Researcher: The target is a rosid R3H domain-containing protein: MSTTQFAMVEELAFLVKDNLPSKHLVLSMEEALVNFLQDDNSADGVLELEPMDSYNRLLLHRLADIFGFAHESVGEGVDRHLILERCSETSMYANTDESLN

The starting binder is a nanobody, numbered sequentially along its chain: QVQLQESGGGLVQAGGSLRLSCAASGGTSSIKKMAWFRQAPGKAREFAAGILTRVPSTDYEDSVKGRFTISRDNAKNTMYLQMNSLKPEDTAVYYCAARTNYGGDTDDPSVGFDYWGKGTQVTVSS

Folding the sequences together gives this model.
Amino acid sequence: MSTTQFAMVEELAFLVKDNLPSKHLVLSMEEALVNFLQDDNSADGVLELEPMDSYNRLLLHRLADIFGFAHESVGEGVDRHLILERCSETSMYANTDESLN
Amino acid sequence: QVQLQESGGGLVQAGGSLRLSCAASGGTSSIKKMAWFRQAPGKAREFAAGILTRVPSTDYEDSVKGRFTISRDNAKNTMYLQMNSLKPEDTAVYYCAARTNYGGDTDDPSVGFDYWGKGTQVTVSS
């Protein structure tokens, strides 16, 4: 994990330290993203996330930056959610570092 | 380097239609999103419509919803803006824009564009 990735993980951990539901969301999404990247049969390399509020979307945009996904919010109101796209910059960061804990 | 060239602008009567085209060249496989922006005289440039390149997702500014339709021909690397029911208020220079970067704050559909065309004038007369 690069020094920049480590700093982004520490910032994300700080953002969720007092918000257990958001912390659980981020941790579960991290695991899902690792599993997604390990699946060589991902047909188009695009992942569509569940709708969530603007704060949780911010957290997951930060998580997407850590992995190097292309990421975008789509939909309106209660349906607004992220899509993530694998690209040449996307890489798996070490998930054994659970500094969020 | 991505290069963008708009065409299709012109003079049209209120209630009429125009179709704008934006041809993309140079490094087009890196393009994640394309959009049309417009700038009326004396006003800031504003987002009008956007389209993602890998999934069927579009965004529209409220004042153009239902009248404008953005589309893309992947084989030609060309984006289109079909403008119907044109109003004098639609008079502006229309810019094609592309985003090739990822990351940052992409919750806002109008941010992150790093390549721009020179623009094409649309004038809607009453």

Where does it sit?

Modeller: Over the target's strand residues Ala70 to Val74, Ile83 and Glu85, with helix residues Arg57, His61 and Asp65 and loop residues such as Arg80 alongside. All structures and outcomes here are computed, and none is tested by experiment. Each mutant is compared with the reference, the best design so far.

Researcher: Binder Thr106, in CDR3, hydrogen-bonds to target His61 and His71, lies against Glu72 and pairs backbones with Ser73. Would T106Y help or hurt?

Modeller: Hurt, by prediction. No reliable pose emerges, perhaps because a large ring cannot fit where threonine does.

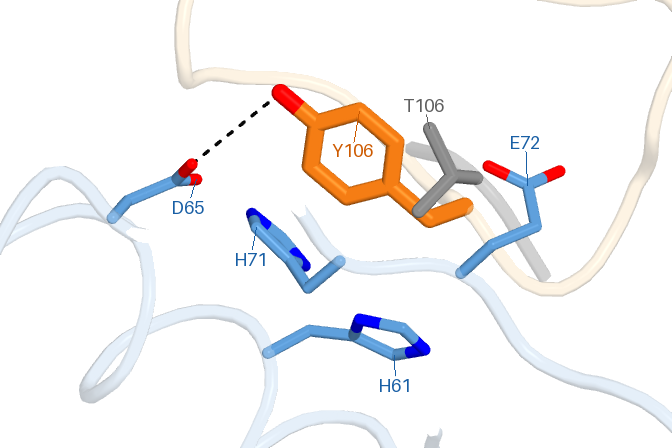
T106Y near target His61, Asp65, His71 and Glu72, with the old side chain gray, the new one orange and the target's residues blue. Here and below, any dashes link polar atoms that lie close in one sampled model; some don't hold up in repeat predictions, and the text doesn't count them.

Researcher: Arg99, in CDR3, forms a salt bridge with target Glu72. R99T: good idea or bad?

Modeller: Bad; predicted binding drops, and the placement becomes uncertain. A short, neutral threonine presumably cannot replace that charge pair.

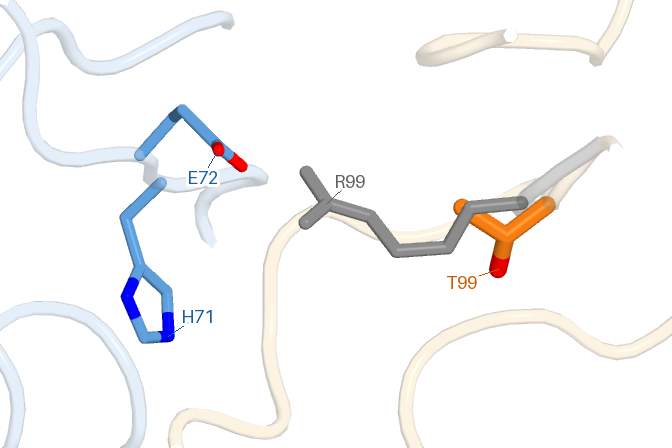
R99T laid onto the earlier pose, with target His71 and Glu72.

Researcher: Lys32, in CDR1, rests on target Ala70. Before I order K32R, does it hurt binding?

Modeller: No, it is predicted to help, and becomes the reference. Arginine keeps the Ala70 contact and adds a salt bridge to target Glu85, probably through its longer reach. Binder Lys33 loses its bridge to target Glu72, but binder Asp59 also escapes that residue's like charge.

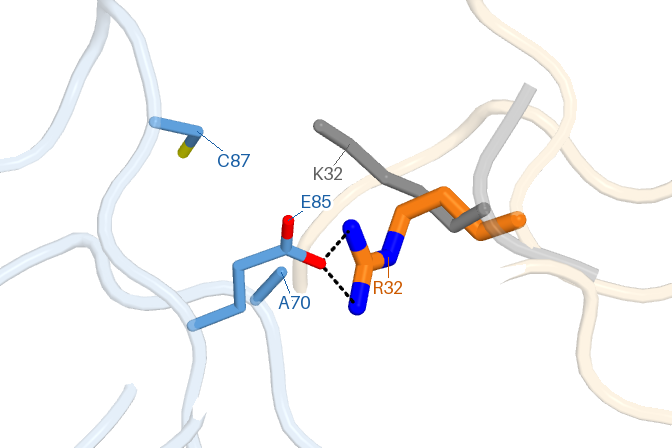
K32R with target Ala70, Glu85 and Cys87.

Researcher: Arg32 holds target Ala70 and Glu85, while Asp59, in CDR2, now pairs with target Arg80. Which way does binding move with R32N and D59N?

Modeller: Sharply downward in the prediction, with no dependable pose. Removing two salt bridges is a plausible cause, though their shares cannot be separated.

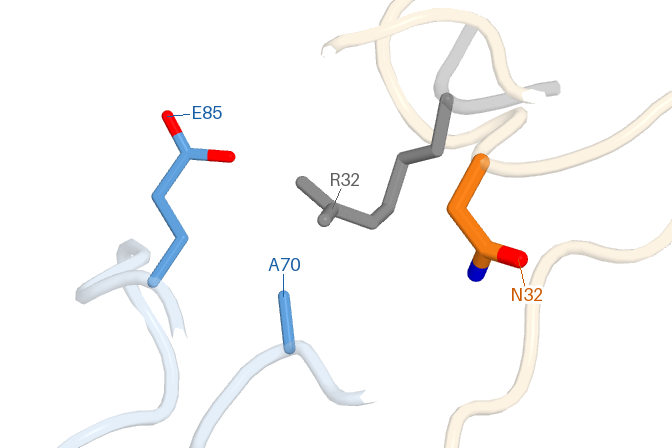
R32N with target Ala70 and Glu85.

Researcher: Pro109, in CDR3, only grazes target Arg80. Does P109Q help or hurt?

Modeller: It is expected to hurt. Glutamine finds no lasting partner, and binder Asp59 loses target Arg80, although Lys33 regains its bridge. Proline may help by stiffening the loop.

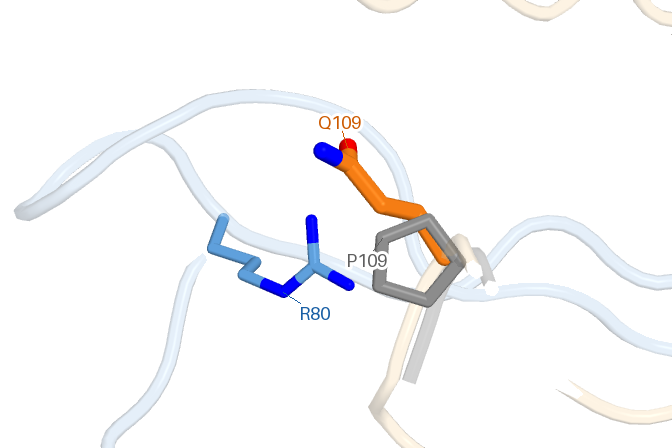
P109Q with target Arg80.

Researcher: Asp107, in CDR3, bridges target Arg57 and Arg80 and hydrogen-bonds to Ser73; Arg32 still holds Ala70 and Glu85. Is R32K with D107S a good idea?

Modeller: No, modelled affinity falls. The binder shifts, Lys32 keeps only target Glu85, and Ser107 merely brushes Arg80. Aspartate's charge seems suited to the two arginines, but this mutant also undoes the earlier gain at 32.

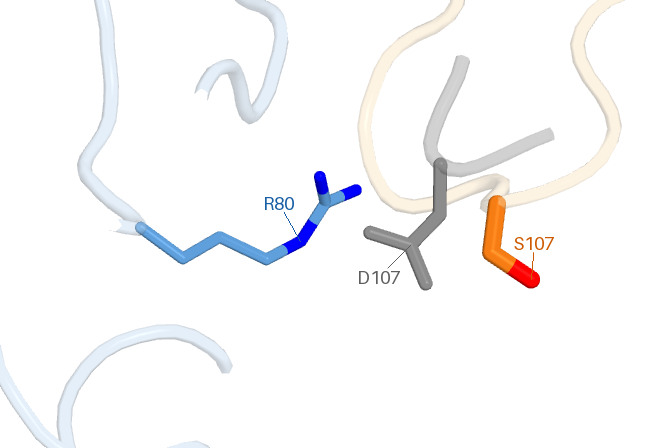
D107S with target Arg80, the old binder laid onto the new pose.

Researcher: Lys33, in CDR1, is only just touching target Glu72, as is CDR3's Asp108 with target Arg80. Would ordering K33S with D108H cost binding?

Modeller: Yes, predicted binding suffers. Ser33 has no stable contact, His108 stays marginal, and binder Asp59 trades its salt bridge for a spot near target Glu76's like charge. Even loosely held charges may help position the loops.

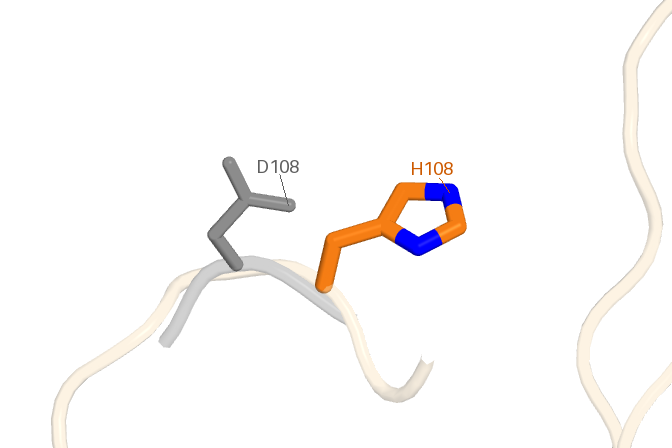
Close-up of D108H, with no target residue near enough to draw.

Researcher: Ser57, in CDR2, sits on target Val74, and Gly103, in CDR3, skims target Asp65 and His71. What direction for S57V with G103P?

Modeller: Downward, as computed. Val57 adds target Ile83, but binder Val55 loses it. Pro103 gains nothing, and binder Gly104 loses its backbone bond to target Asp65. The new packing seems only to replace existing packing.

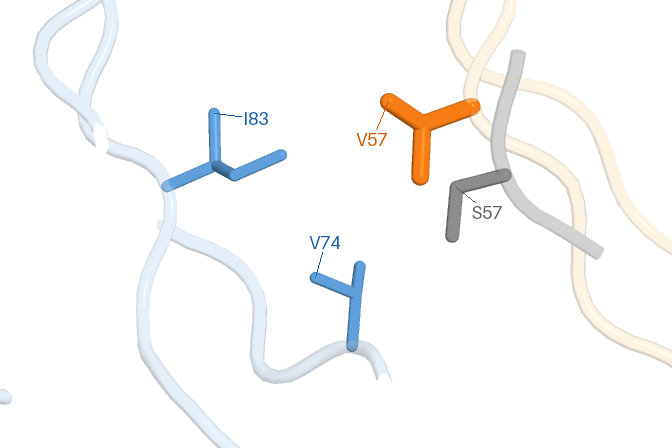
S57V with target Val74 and Ile83.

Researcher: Gly103 has those same faint contacts, and its CDR3 neighbour Asp105 has no steady partner. Would G103P with D105G help or hurt?

Modeller: Help greatly, by prediction, so this is the new reference. Pro103 now nestles against target Gly68, Cys87 and Glu89. The backbones of Gly105 and Gly104 hydrogen-bond to target His71 and Phe69 respectively, and binder Lys33 takes over target Glu72 from Arg99. Proline made no such contacts in the previous mutant, so glycine's flexibility at 105 may let the loop settle along the strand.

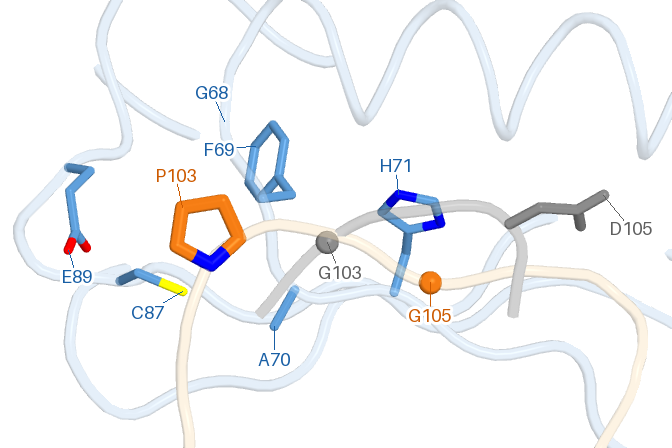
G103P and D105G with target Gly68 to His71, Cys87 and Glu89, the old binder laid onto the new pose.

Researcher: Lys33 now lies against target Glu72 and bridges it, while Thr106 only skirts target His61 and His71 to Ser73. K33R with T106A: good or bad?

Modeller: Bad; expected binding drops steeply. Arg33 keeps the bridge without the packing, and Ala106 meets target His61, but binder Pro103 loses all three partners. Either mutation might unseat the loop.

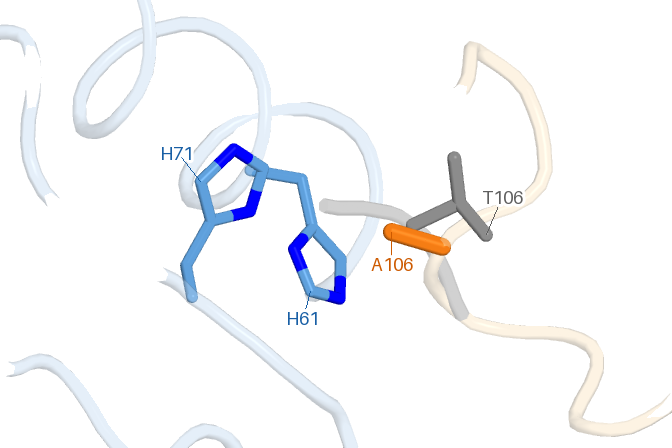
T106A with target His61 and His71.

Researcher: Asn101, in CDR3, lightly touches target Ala70 and Glu85 to Cys87, and Thr106 remains marginal. If I order N101Y with T106D, does binding suffer?

Modeller: No, the prediction improves, and both mutations enter the reference. Tyr101 packs against target Ala70 and Glu85 and hydrogen-bonds to the latter, which binder Arg32 releases. Asp106 makes only slight contact. A ring with a hydroxyl suits that partly polar patch, but neither mutation is tested alone.

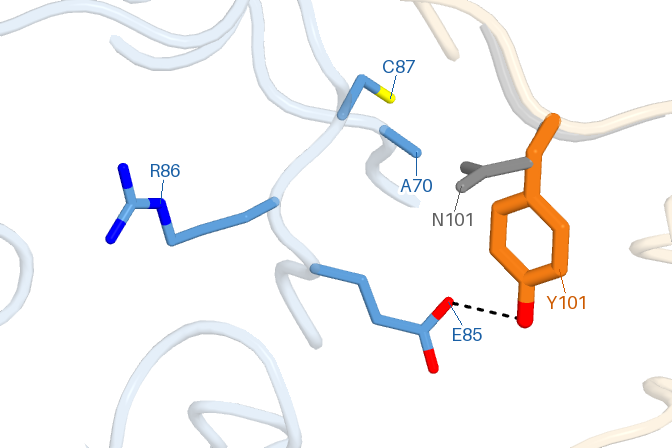
N101Y with target Ala70, Glu85, Arg86 and Cys87.

Researcher: Gly104 pairs backbones with target Phe69 and His71. Which direction for G104D?

Modeller: Far downward in the model, with no trustworthy pose. There is probably no room for a side chain, and an acid near target Asp65 could add repulsion.

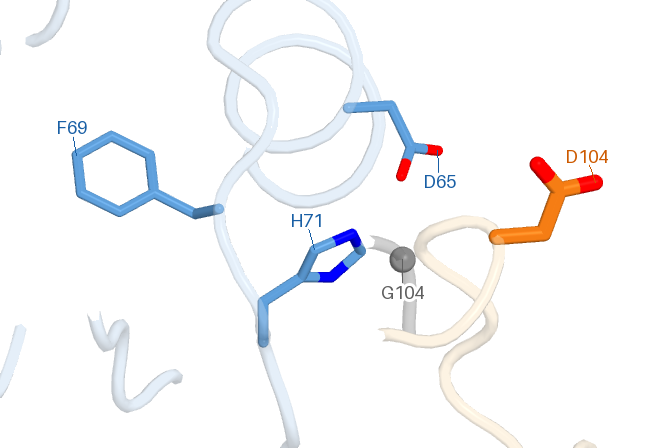
G104D laid onto the earlier pose, with target Asp65, Phe69 and His71.

Researcher: Val55, in CDR2, packs against target Val46 and Ile83; Asp106 just brushes target His61 and the strand. Do V55P and D106E help or hurt?

Modeller: They are predicted to hurt badly. Pro55 keeps only Ile83, and Glu106 adds nothing. Lost hydrophobic packing may contribute, but the contacts hardly explain so large a drop.

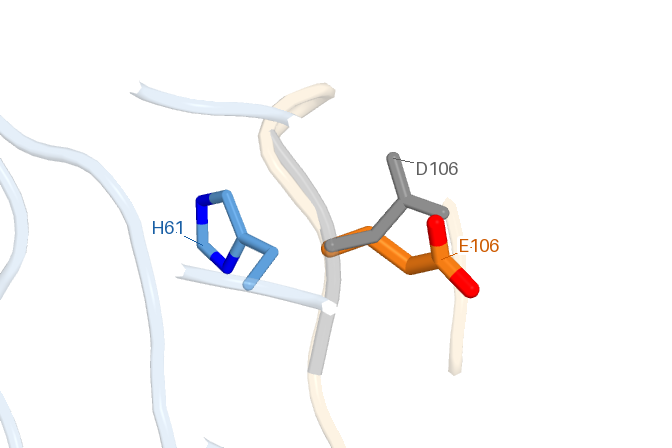
D106E with target His61.

Researcher: Arg32 now rests on target Ala70, bonds to the His71 backbone and bridges Glu72. Gly105's backbone also bonds to His71. Is R32L with G105H a good idea?

Modeller: A bad one; computed binding plunges. The pose moves and neither new residue holds the target. Leucine cannot make arginine's polar bonds, and histidine may crowd the strand.

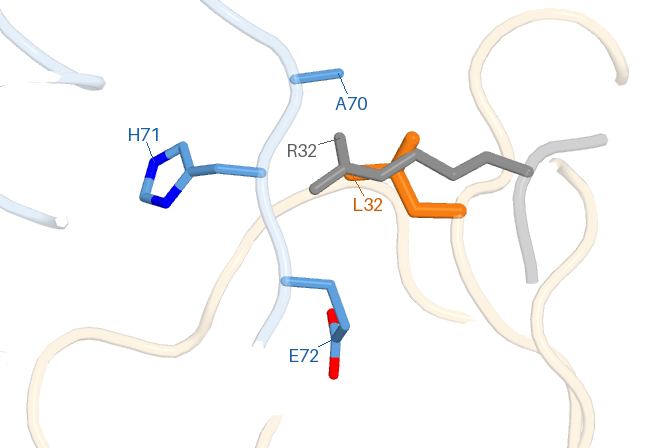
R32L with target Ala70, His71 and Glu72.

Researcher: Asp59 pairs with target Arg80, and Tyr101 holds target Ala70 and Glu85. Before I order D59N with Y101N, do they hurt?

Modeller: No, the prediction is essentially neutral, and the reference stays. Both asparagines make only glancing contact, but binder Arg32 swings back to target Glu85 and binder Arg54 packs there too. That may compensate, and it cautions against crediting Tyr101 alone for the earlier gain.

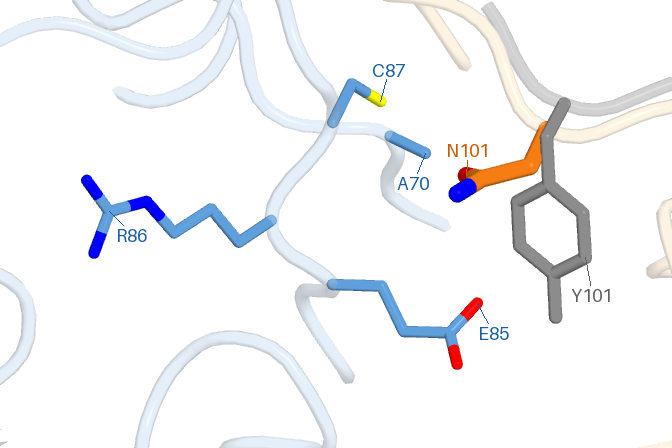
Y101N with target Ala70, Glu85, Arg86 and Cys87.

Researcher: Asp106 still skims target His61 and the strand, and Pro109 grazes target Arg80. What direction for D106Y with P109G?

Modeller: Steeply downward, as modelled. Tyr106 pairs backbones with target Ser73, Gly109 stays peripheral, and binder Asp59 loses target Arg80. Tyrosine at 106 and replacing Pro109 each fared worse earlier, so bulk and a looser loop may both count.

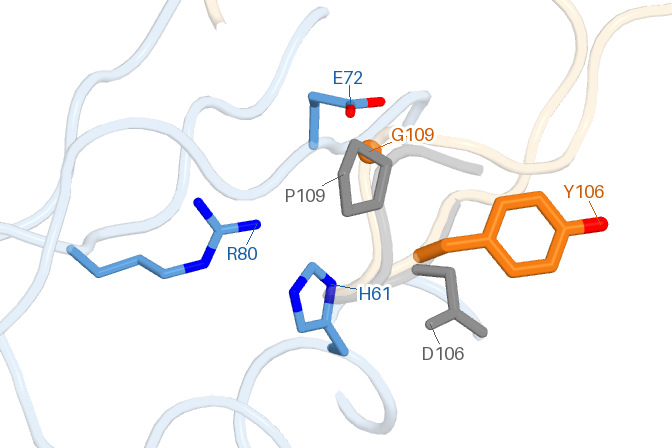
D106Y and P109G with target His61, Glu72 and Arg80.

Researcher: Arg32 grips target Ala70 to Glu72, and Gly104 bonds to the Phe69 and His71 backbones. Would R32I with G104F help or hurt?

Modeller: Hurt severely, by prediction; no convincing pose remains. Isoleucine removes the charge, and phenylalanine puts bulk where even aspartate seemed not to fit.

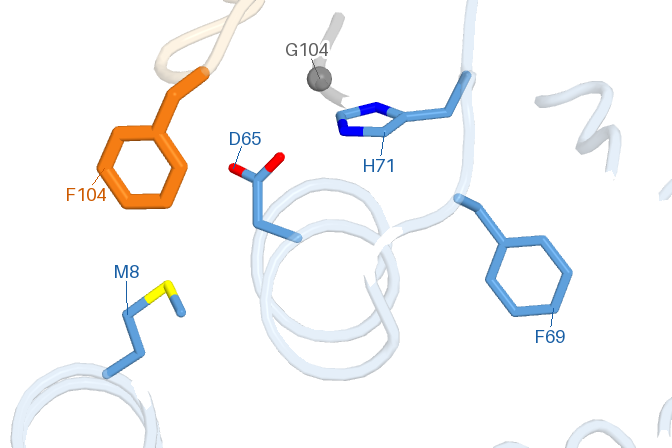
G104F laid onto the earlier pose, with target Met8, Asp65, Phe69 and His71.

Researcher: Pro103 sits against target Gly68, Cys87 and Glu89. P103Y: good idea or bad?

Modeller: Bad; predicted affinity falls. Tyrosine keeps no steady contact, suggesting that proline's compact ring and fixed turn suit this spot.

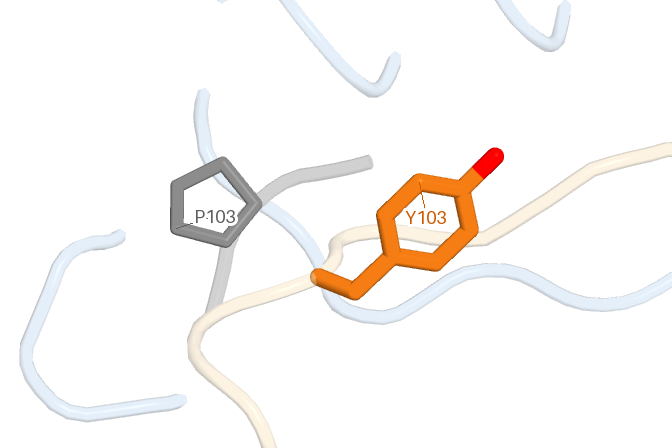
P103Y, the old binder laid onto the new pose, with no target residue near enough to draw.

Researcher: Asp59 has its salt bridge to target Arg80. Would ordering D59F hurt binding?

Modeller: Yes, it is expected to suffer. Phenylalanine lies on target Glu72 and Val74 instead, apparently a poor trade. Asparagine was tolerated alongside Y101N, so bulk may matter as well as charge.

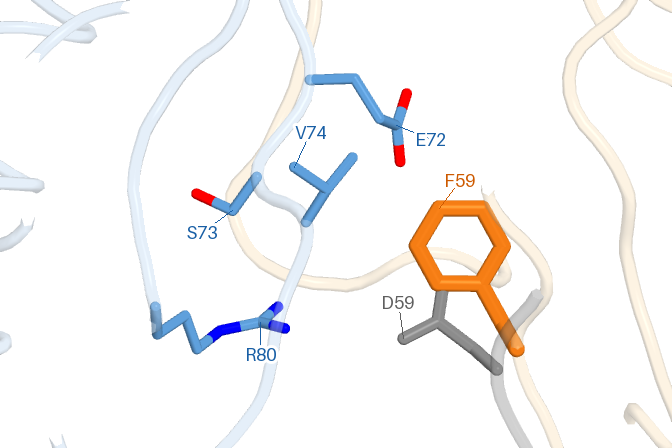
D59F with target Glu72, Ser73, Val74 and Arg80.

Researcher: Which design is best overall?

Modeller: The one carrying K32R, N101Y, G103P, D105G and T106D, predicted to bind far better than the start, with a confidently modelled interface: QVQLQESGGGLVQAGGSLRLSCAASGGTSSIRKMAWFRQAPGKAREFAAGILTRVPSTDYEDSVKGRFTISRDNAKNTMYLQMNSLKPEDTAVYYCAARTYYPGGDDDPSVGFDYWGKGTQVTVSS

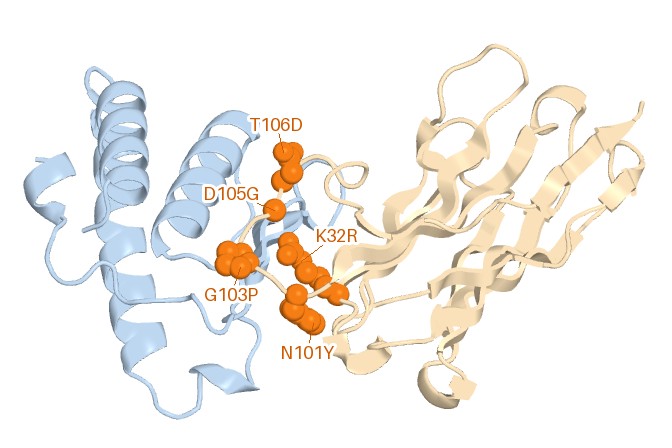
The final complex, target pale blue and binder pale orange, with side chains that differ from the start as orange spheres.

Researcher: What does this target want from a binder?

Modeller: The predictions favor a CDR3 that lies close along the target's strand: proline at 103, then glycines at 104 and 105 whose backbones bond to target Phe69 and His71.

Around that, they favor matching charges: binder Arg32 and Lys33 at target Glu72, Arg54 at Glu85, Lys65 at Glu76, and Asp107 at Arg57 and Arg80. Binder Val55 covers the hydrophobic target Val46 and Ile83. Binder Asp59 and Tyr101 make good contacts but can be replaced together with little predicted change.

They disfavor side chains at binder 104, large rings at 59, 103 or 106, and replacing Pro109. Every mutant with a neutral residue at 32 also fares far worse, though each carries a second mutation.